# Tuning a nanobody against an ASCH domain

The target was an ASCH domain-containing protein from Rhodobacterales.

Target sequence: MATLHLPLKGVYFDQIKSGEKVEEYRLATPFWVKRIEGREYDGIELAKGYPPKGDTSRRITRQWRGYRKTTITHPHFGPDPVEVYAIRVNP

Starting nanobody, numbered sequentially along the chain: QVQLQESGGGLVQPGGSLRLSCAASGSTFFIALMGWYRQAPGKQRELVAAIARDGDTLYADSVKGRFTISRDNAKNTVYLQMNSLKPEDTAVYYCTAESFSELRLYWGQGTQVTVSS

This is the structural model for those sequences.
């Protein structure tokens, strides 16, 4: 089994690190369908942006606890709901 | 905030080749994935190929072995080399760019590819 890699904008990384943010969303595009739909992982590696290999200060690890598939509204997509994966990243 | 400029479309005979290019400009730091979708008349838009910042790729089954996606991170440009083209590849091809954690997907205006005798 493998590790799921989630690069994040810094504000969301900080919120996950603090425990404030418990789910991380990804659009249900083909890229994320391949990576998430029906998959199991050994863990999750979250990264603050795109740090070089070996930079542990910008990386944290979480247990894989699955996901839920749901719909949200978002300003970038107008009023119609879009499908997302809500990946559990904190208890 | 991100603009996508496509080029390289046109008319080609079956078995021919085309190379599409798409340059991204603007606030590109958070663009993690670039790629191509296509839409044929009367059909839904479908993924063709995508490439992540780290070089990981995704292809539609219908194009595997014929199309190759690549990117030049220094130029924020993605390329689609399309070989062994078939009439069923005829479509408008749209460049896309995705910012993962912002839940943002950007689209170009499209470039026509026509494969016909």
């Amino acid at each position: 089994m493998a590790t799921l890699h989630l690069p994040l904008k810094g504000v969301y990384f900080d919120q996950i690190k603090s425990g404030e943010k418990v789910e991380e969303y990804r659009l249900a595009t083909p890229f994320w369908v391949k990576r998430i739909e029906g998959r199991e992982y050994d863990g999750i590696e979250l990264a603050k942006g795109y740090p070089p290999k070996g930079d542990t200060s910008r990386r944290i690890t979480r247990q894989w606890r699955g996901y839920r598939k749901t719909t949200i509204t978002h300003p970038h997509f107008g009023p119609d709901p879009v499908e997302v994966y809500a990946i559990r990243v904190n208890p | 905030q991100v603009q996508l400029q496509e080029s390289g479309g046109g008319l080609v005979q079956p078995g021919g080749s085309l190379r599409l290019s798409c340059a991204a400009s603007g606030s590109t730091f958070f663009i993690a994935l670039m790629g191509w979708y296509r839409q044929a008349p009367g059909k839904q838009r479908e993924l063709v190929a995508a490439i992540a910042r780290d070089g990981d790729t995704l292809y539609a089954d219908s194009v595997k072995g014929r199309f190759t996606i690549s990117r030049d991170n220094a130029k924020n440009t993605v390329y689609l080399q399309m070989n062994s083209l078939k009439p069923e590849d005829t479509a408008v091809y749209y460049c896309t760019a995705e910012s993962f954690s912002e839940l943002r997907l950007y689209w170009g205006q499209g470039t026509q590819v026509t494969v016909s005798s």

Every structure and binding effect here was predicted by computer, and none was measured.

## CDR3 and its neighbours

The first design was F30E + S101K. The binder's Phe30 lay against the target's Lys9, while Ser101 touched Leu8 and Tyr12 and hydrogen-bonded to the Lys9 backbone. The predicted effect on binding was strongly negative, so the starting sequence remained the running best. Lys101 put a positive charge beside Lys9, and the binder's Glu102 lost its salt bridge there, suggesting repulsion. Glu30 hardly reached the target.

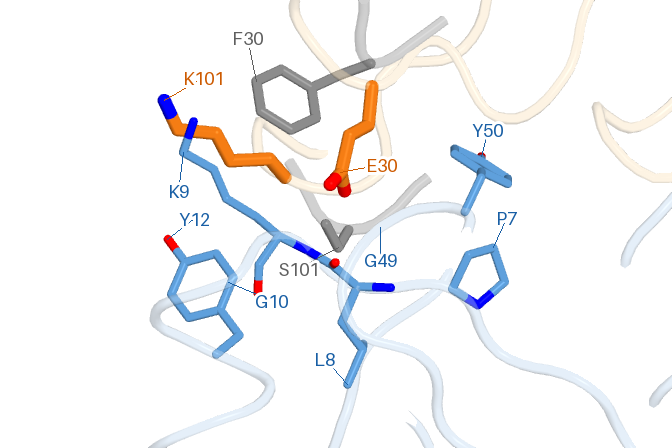
S101K + F30E near the target's Lys9 and Tyr12, with old side chains gray, new ones orange and target residues blue. Throughout, dashed lines are the polar contacts of just the one model drawn; the discussion ignores those that don't recur across predictions.

In E98Q + S101H, the same serine changed along with Glu98, which grazed the target's Leu27, Thr29 and Trp32. Together, the swaps left predicted affinity badly compromised. His101 hydrogen-bonded to the target's Glu24, but the Lys9 backbone bond disappeared and the binder's Phe100 left Arg26, Phe31 and Trp32. The larger ring may have displaced the loop.

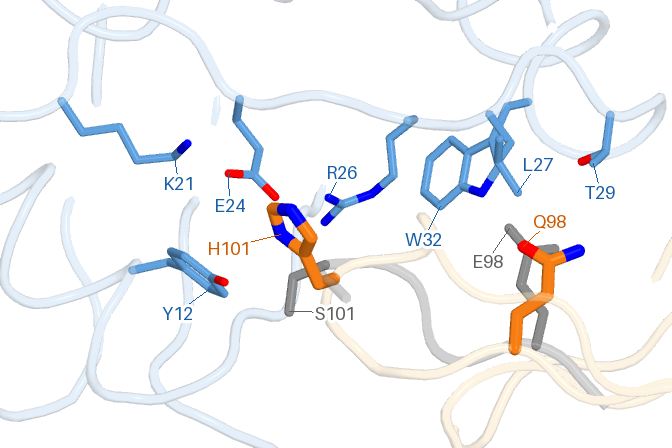
S101H + E98Q with the target's Tyr12, Glu24 and Thr29.

L33F + R53K replaced the binder's contacts with the target's Phe31 and Tyr50, respectively. The variant's predicted affinity sank below the running best. Both contacts survived, and Phe33 also reached the target's Thr29, but the binder's Phe100 lost Phe31 and Trp32. Extra bulk at 33 may have crowded it out.

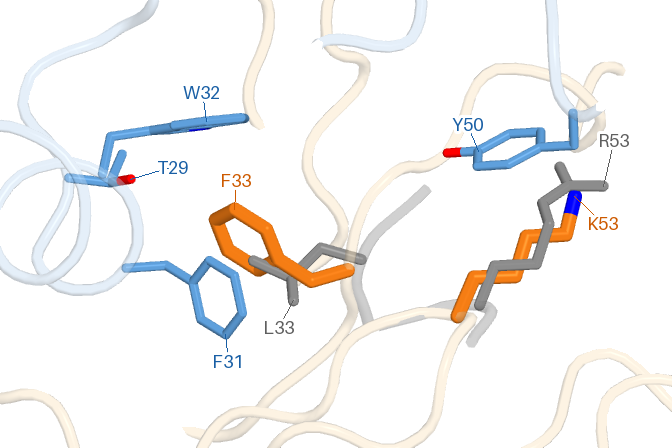
L33F + R53K with the target's Phe31 and Tyr50.

F100L + R104T changed a ring touching the target's Pro7, Arg26, Phe31 and Trp32, and an arginine hydrogen-bonded to His76. The predicted advantage went to the running best. Leu100 retained only Pro7, and Thr104 touched His76 without bonding to it. Either loss could explain the drop.

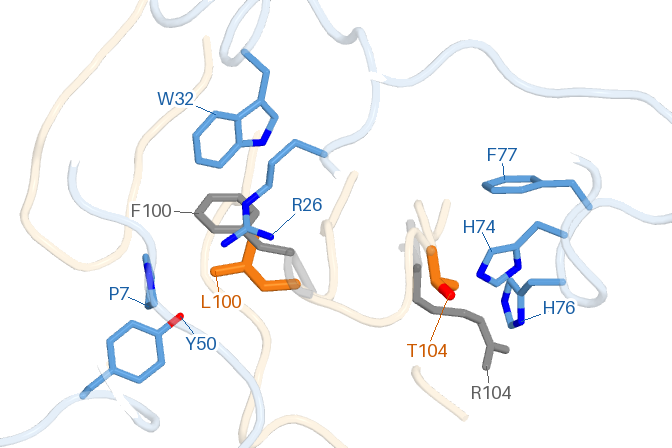
F100L + R104T with the target's Pro7, Trp32 and His76.

R53Y + S101R revisited the arginine on the target's Tyr50 and the serine bonded to its Lys9 backbone. The computed effect on binding was negative. Tyr53 kept the Tyr50 contact, but Arg101 repeated lysine's pattern: like charges met, and the binder's Glu102 lost its salt bridge. All three replacements for Ser101 were larger and lost its backbone bond, so size probably mattered alongside charge.

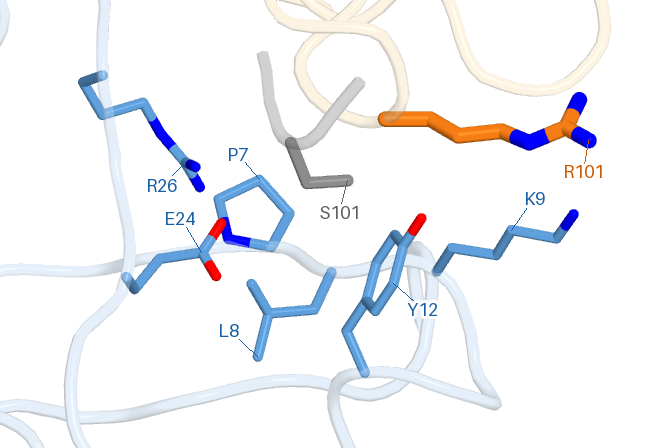
S101R beside the target's Lys9 and Tyr12.

R53Y + E98H paired that swap opposite the target's Tyr50 with one at the loosely engaged Glu98. Modelled affinity was severely compromised. Tyr53 stayed on Tyr50 and His98 settled against the target's Leu27, while the binder's Leu58 lost Phe31. These modest shifts did not explain so large a fall.

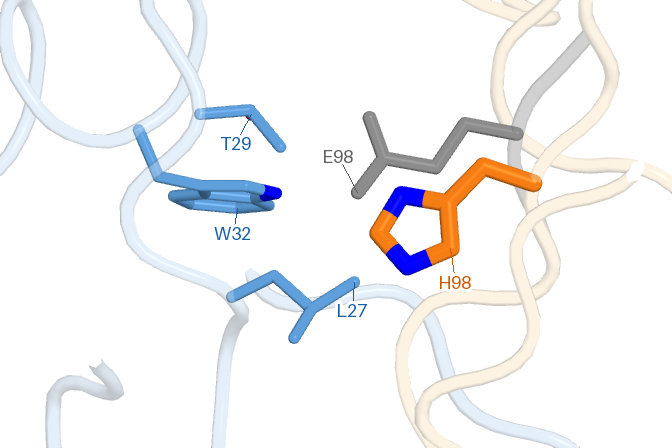
E98H with the target's Leu27, Thr29 and Trp32.

## CDR1 and CDR2 at the target's aromatic patch

A52W + R53G altered the binder's Ala52, against the target's Phe31, and Arg53, against Tyr50. Predicted affinity fell far below the running best. No reliable binding arrangement emerged, so there were no contacts to interpret. Tryptophan may have been too large for the space, and glycine left no side chain to meet Tyr50.

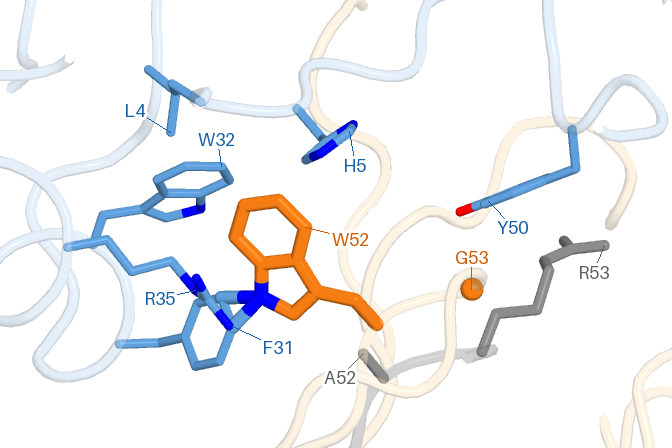
A52W + R53G with the target's Phe31 and Tyr50.

A32E + L33I changed an alanine that just brushed the target's Tyr50 and the leucine on Phe31. Here the predicted advantage went to the variant, which became the running best. Glu32 formed a salt bridge with the target's Arg26 and touched Pro7 and Trp32, while Ile33 met Phe31 and Trp32.

The interface rearranged too. The binder's Phe100 left Arg26, Phe31 and Trp32, its Ile31 backbone bonded to Tyr50, and its Asp54 paired with Arg35. Placing an acid opposite Arg26 plausibly anchored CDR1, though neither swap was tested alone.

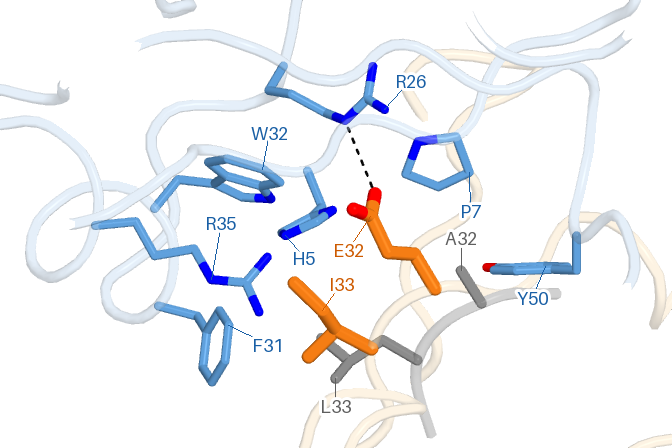
A32E + L33I with the target's Arg26, Phe31 and Trp32.

On that background, A52G + R53Y returned to the residues touching the target's Phe31 and Tyr50. The predicted effect was positive, and both swaps were carried forward. Gly52 hardly touched Phe31, Tyr53 rested on Tyr50, and the binder's Arg104 regained a hydrogen bond to His76. Glycine may have made room for the aromatic contact. R53Y had appeared in two losing designs, so its value probably depended on its partners or the rearranged interface.

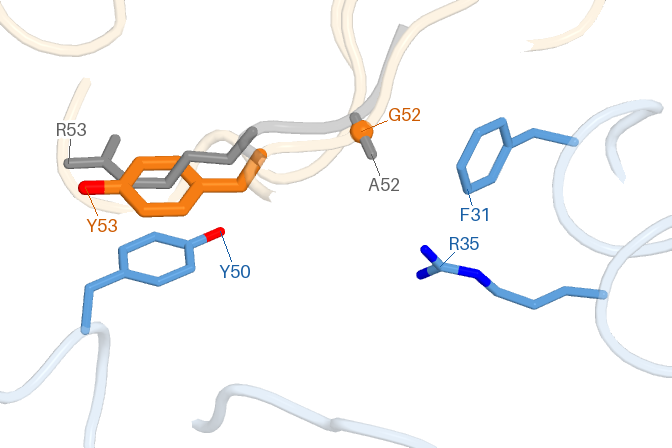
A52G + R53Y with the target's Phe31, Arg35 and Tyr50.

G52A + E102L restored a methyl group near the target's Phe31 and replaced a glutamate that by then had no stable target contact. Predicted affinity was heavily compromised. Ala52 met Phe31 again and Leu102 grazed Phe77, but the binder lost backbone bonds to Tyr50 and Lys34 and its Asp54 salt bridge to Arg35. Even a methyl may have pushed CDR2 away, although Leu102 could share the blame.

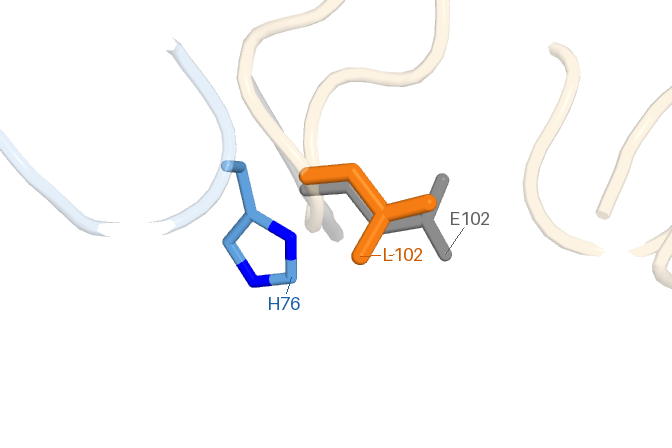
E102L near the target's His76.

## The CDR3 ends and the CDR2 flank

F100W + R104F changed Phe100, now against the target's Pro7, Leu8 and Tyr50, and Arg104, bonded to His76. The variant's computed affinity dropped far below the running best. Trp100 added contacts with the target's Lys9 and Gly49 and a hydrogen bond to Tyr50. Phe104 touched His76 and Phe77 but lost the hydrogen bond. The broader contact made the size of the decline hard to explain.

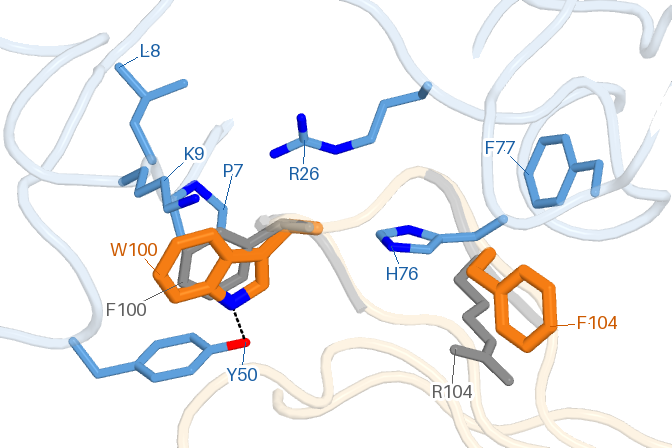
F100W + R104F with the target's Pro7, Tyr50, His76 and Phe77.

G52V + Y53F replaced the glycine skimming the target's Phe31 and the tyrosine on Tyr50. The running best held a large predicted advantage. Val52 touched both target rings and Phe53 kept Tyr50, but the binder's Glu32 lost its Arg26 salt bridge and Ile31 lost its backbone bond. As with alanine, bulk at 52 seemed to cost polar anchors nearby.

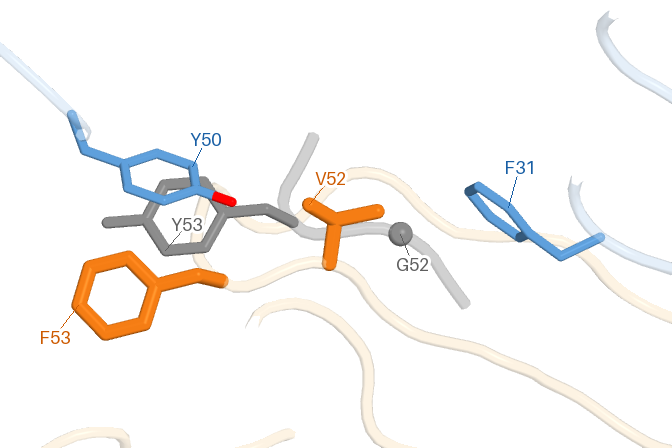
G52V + Y53F with the target's Phe31 and Tyr50.

L103K + L105G removed two binder leucines. Leu103 lay along the target's Tyr25, Arg26 and Leu27, while Leu105 only grazed Leu27. The predicted effect was strongly negative. Lys103 touched Tyr25 and Ile72 but lost Arg26 and Leu27, and Gly105 made little contact. A charge probably suited this largely hydrophobic surface poorly, and glycine may have loosened the loop.

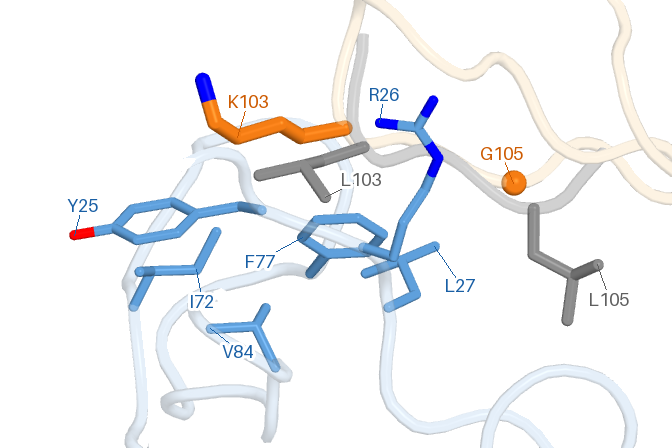
L103K + L105G with the target's Tyr25, Leu27 and Ile72.

D54R + F100Y changed the aspartate paired with the target's Arg35 and the ring on Pro7, Leu8 and Tyr50. Predicted affinity was essentially conserved, and the running best was kept. Tyr100 preserved those contacts, while Arg54 touched the target's His5. The binder's Glu32 picked up a salt bridge to Arg35, perhaps compensating for the lost one.

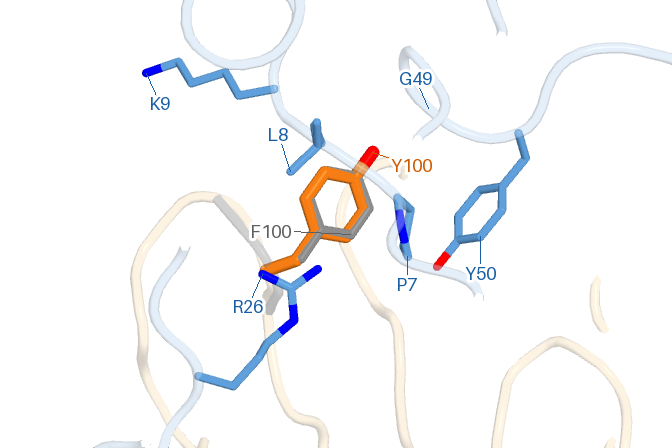
F100Y with the target's Pro7, Leu8 and Tyr50.

L58I + L103Y replaced one leucine on the target's Pro30, Phe31 and Lys34 and another along Tyr25 to Leu27. Modelled affinity stayed about level, so neither swap was adopted. Ile58 kept the same partners. Tyr103 touched the target's Tyr25 and Phe77 and hydrogen-bonded to Glu24, while the binder's Arg104 lost His76. Gains and losses apparently balanced.

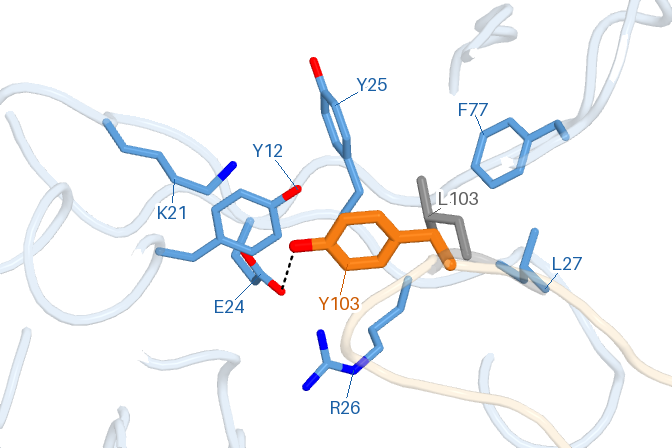
L103Y with the target's Glu24, Tyr25 and Phe77.

E98R + L103Q changed Glu98, now hydrogen-bonded to the target's Thr29, and the same leucine along Tyr25 to Leu27. The prediction heavily favored the running best. The variant had no dependable placement on the target. Reversing the charge at 98 or losing hydrophobic surface at 103 could each have been responsible.

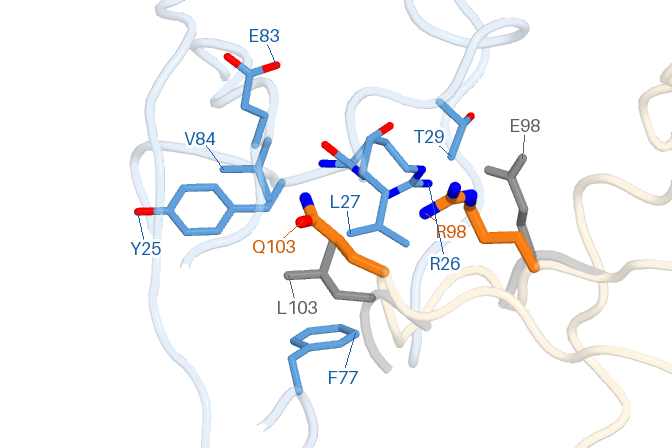
L103Q + E98R laid onto the earlier design's pose, near the target's Tyr25, Leu27 and Thr29.

L58W + F100Q enlarged the residue on the target's Pro30, Phe31 and Lys34 and removed the ring on Pro7, Leu8 and Tyr50. The computed effect was strongly negative. Trp58 kept its partners, but Gln100 moved to the target's Arg26, Leu27 and Trp32, bonding to the Leu27 backbone. The binder's Glu98 lost Thr29. The polar side chain may have drawn CDR3 out of position.

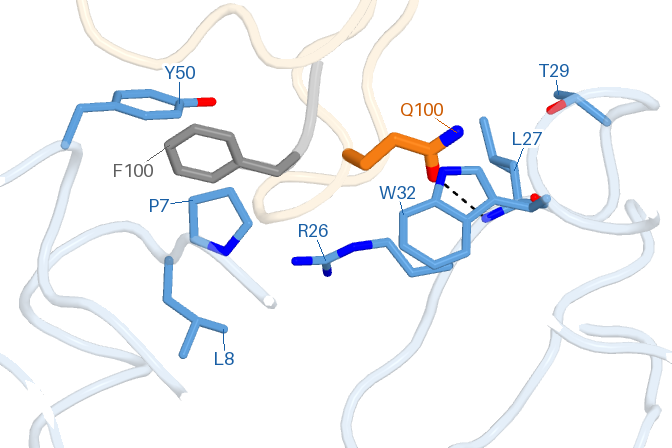
F100Q with the target's Pro7, Leu27 and Trp32.

## Around the target's Phe31 and Tyr50

F29S + I33V shrank a binder residue that scarcely reached the target's Tyr50 and another touching Phe31 and Trp32. Predicted affinity improved, making this the running best. Ser29 remained peripheral and Val33 kept Phe31, while the binder's Glu32 gained Trp32 and Leu58 lost Phe31. Less bulk may have let CDR1 settle, though the contacts offered no clear explanation.

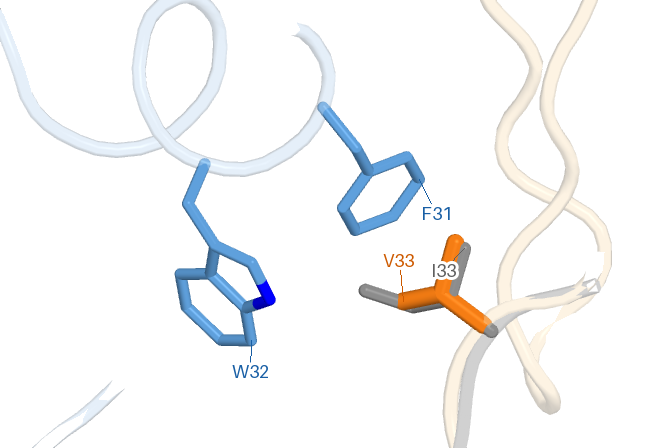
I33V with the target's Phe31 and Trp32.

Y53S + L58Y changed the tyrosine on the target's Tyr50 and the leucine on Pro30 and Lys34. Predicted affinity stayed roughly level, and the running best stood. Ser53 hydrogen-bonded to Tyr50, Tyr58 traded Lys34 for Phe31, and the binder's Asp56 paired with Arg39. These gains may have offset the lost ring at 53 and Glu98's lost bond to Thr29.

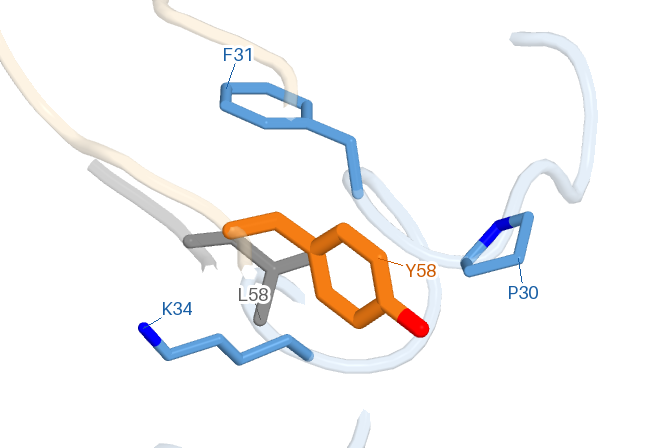
L58Y with the target's Pro30, Phe31 and Lys34.

## What the target wants from a binder

The overall best carried F29S + A32E + L33V + A52G + R53Y. It had a confidently modelled interface and was predicted to bind far better than the start.

Final sequence: QVQLQESGGGLVQPGGSLRLSCAASGSTSFIEVMGWYRQAPGKQRELVAAIGYDGDTLYADSVKGRFTISRDNAKNTVYLQMNSLKPEDTAVYYCTAESFSELRLYWGQGTQVTVSS

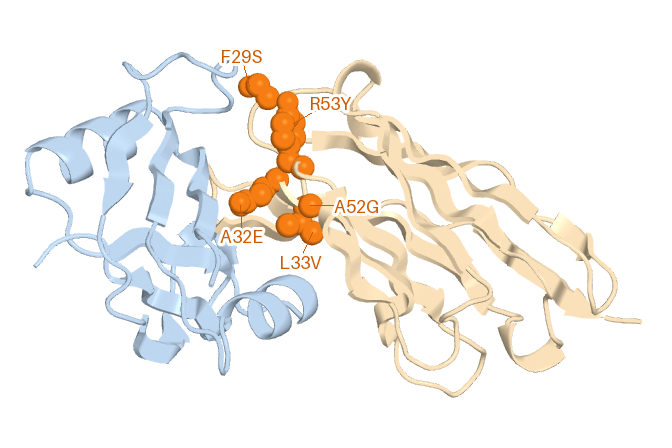
The final complex, with the target pale blue, the binder pale orange and side chains that differ from the start as orange spheres.

The predictions favored acids facing the target's arginines: Glu32 at Arg26, and Asp54 and Asp56 at Arg35, although Asp54 seemed replaceable. Near the target's Phe31 they favored compact residues, with valine at binder position 33 and glycine at 52. That arrangement preserved backbone bonds from the binder's Ile31 to Tyr50 and Thr57 to Lys34. Binder position 53 accepted tyrosine or serine against Tyr50, and 58 accepted leucine, isoleucine or tyrosine against Pro30.

In CDR3, they favored Glu98 at the target's Thr29, phenylalanine or tyrosine at 100 against Pro7, Leu8 and Tyr50, a small Ser101 beside Lys9, and leucine or tyrosine at 103 along Tyr25.

They argued against bulk at binder position 52, large or positive residues at 101, and lysine or glutamine at 103. Because every design combined two swaps, these preferences remained inferences. Extra contacts often accompanied weaker predicted binding, especially when existing hydrogen bonds and salt bridges were lost.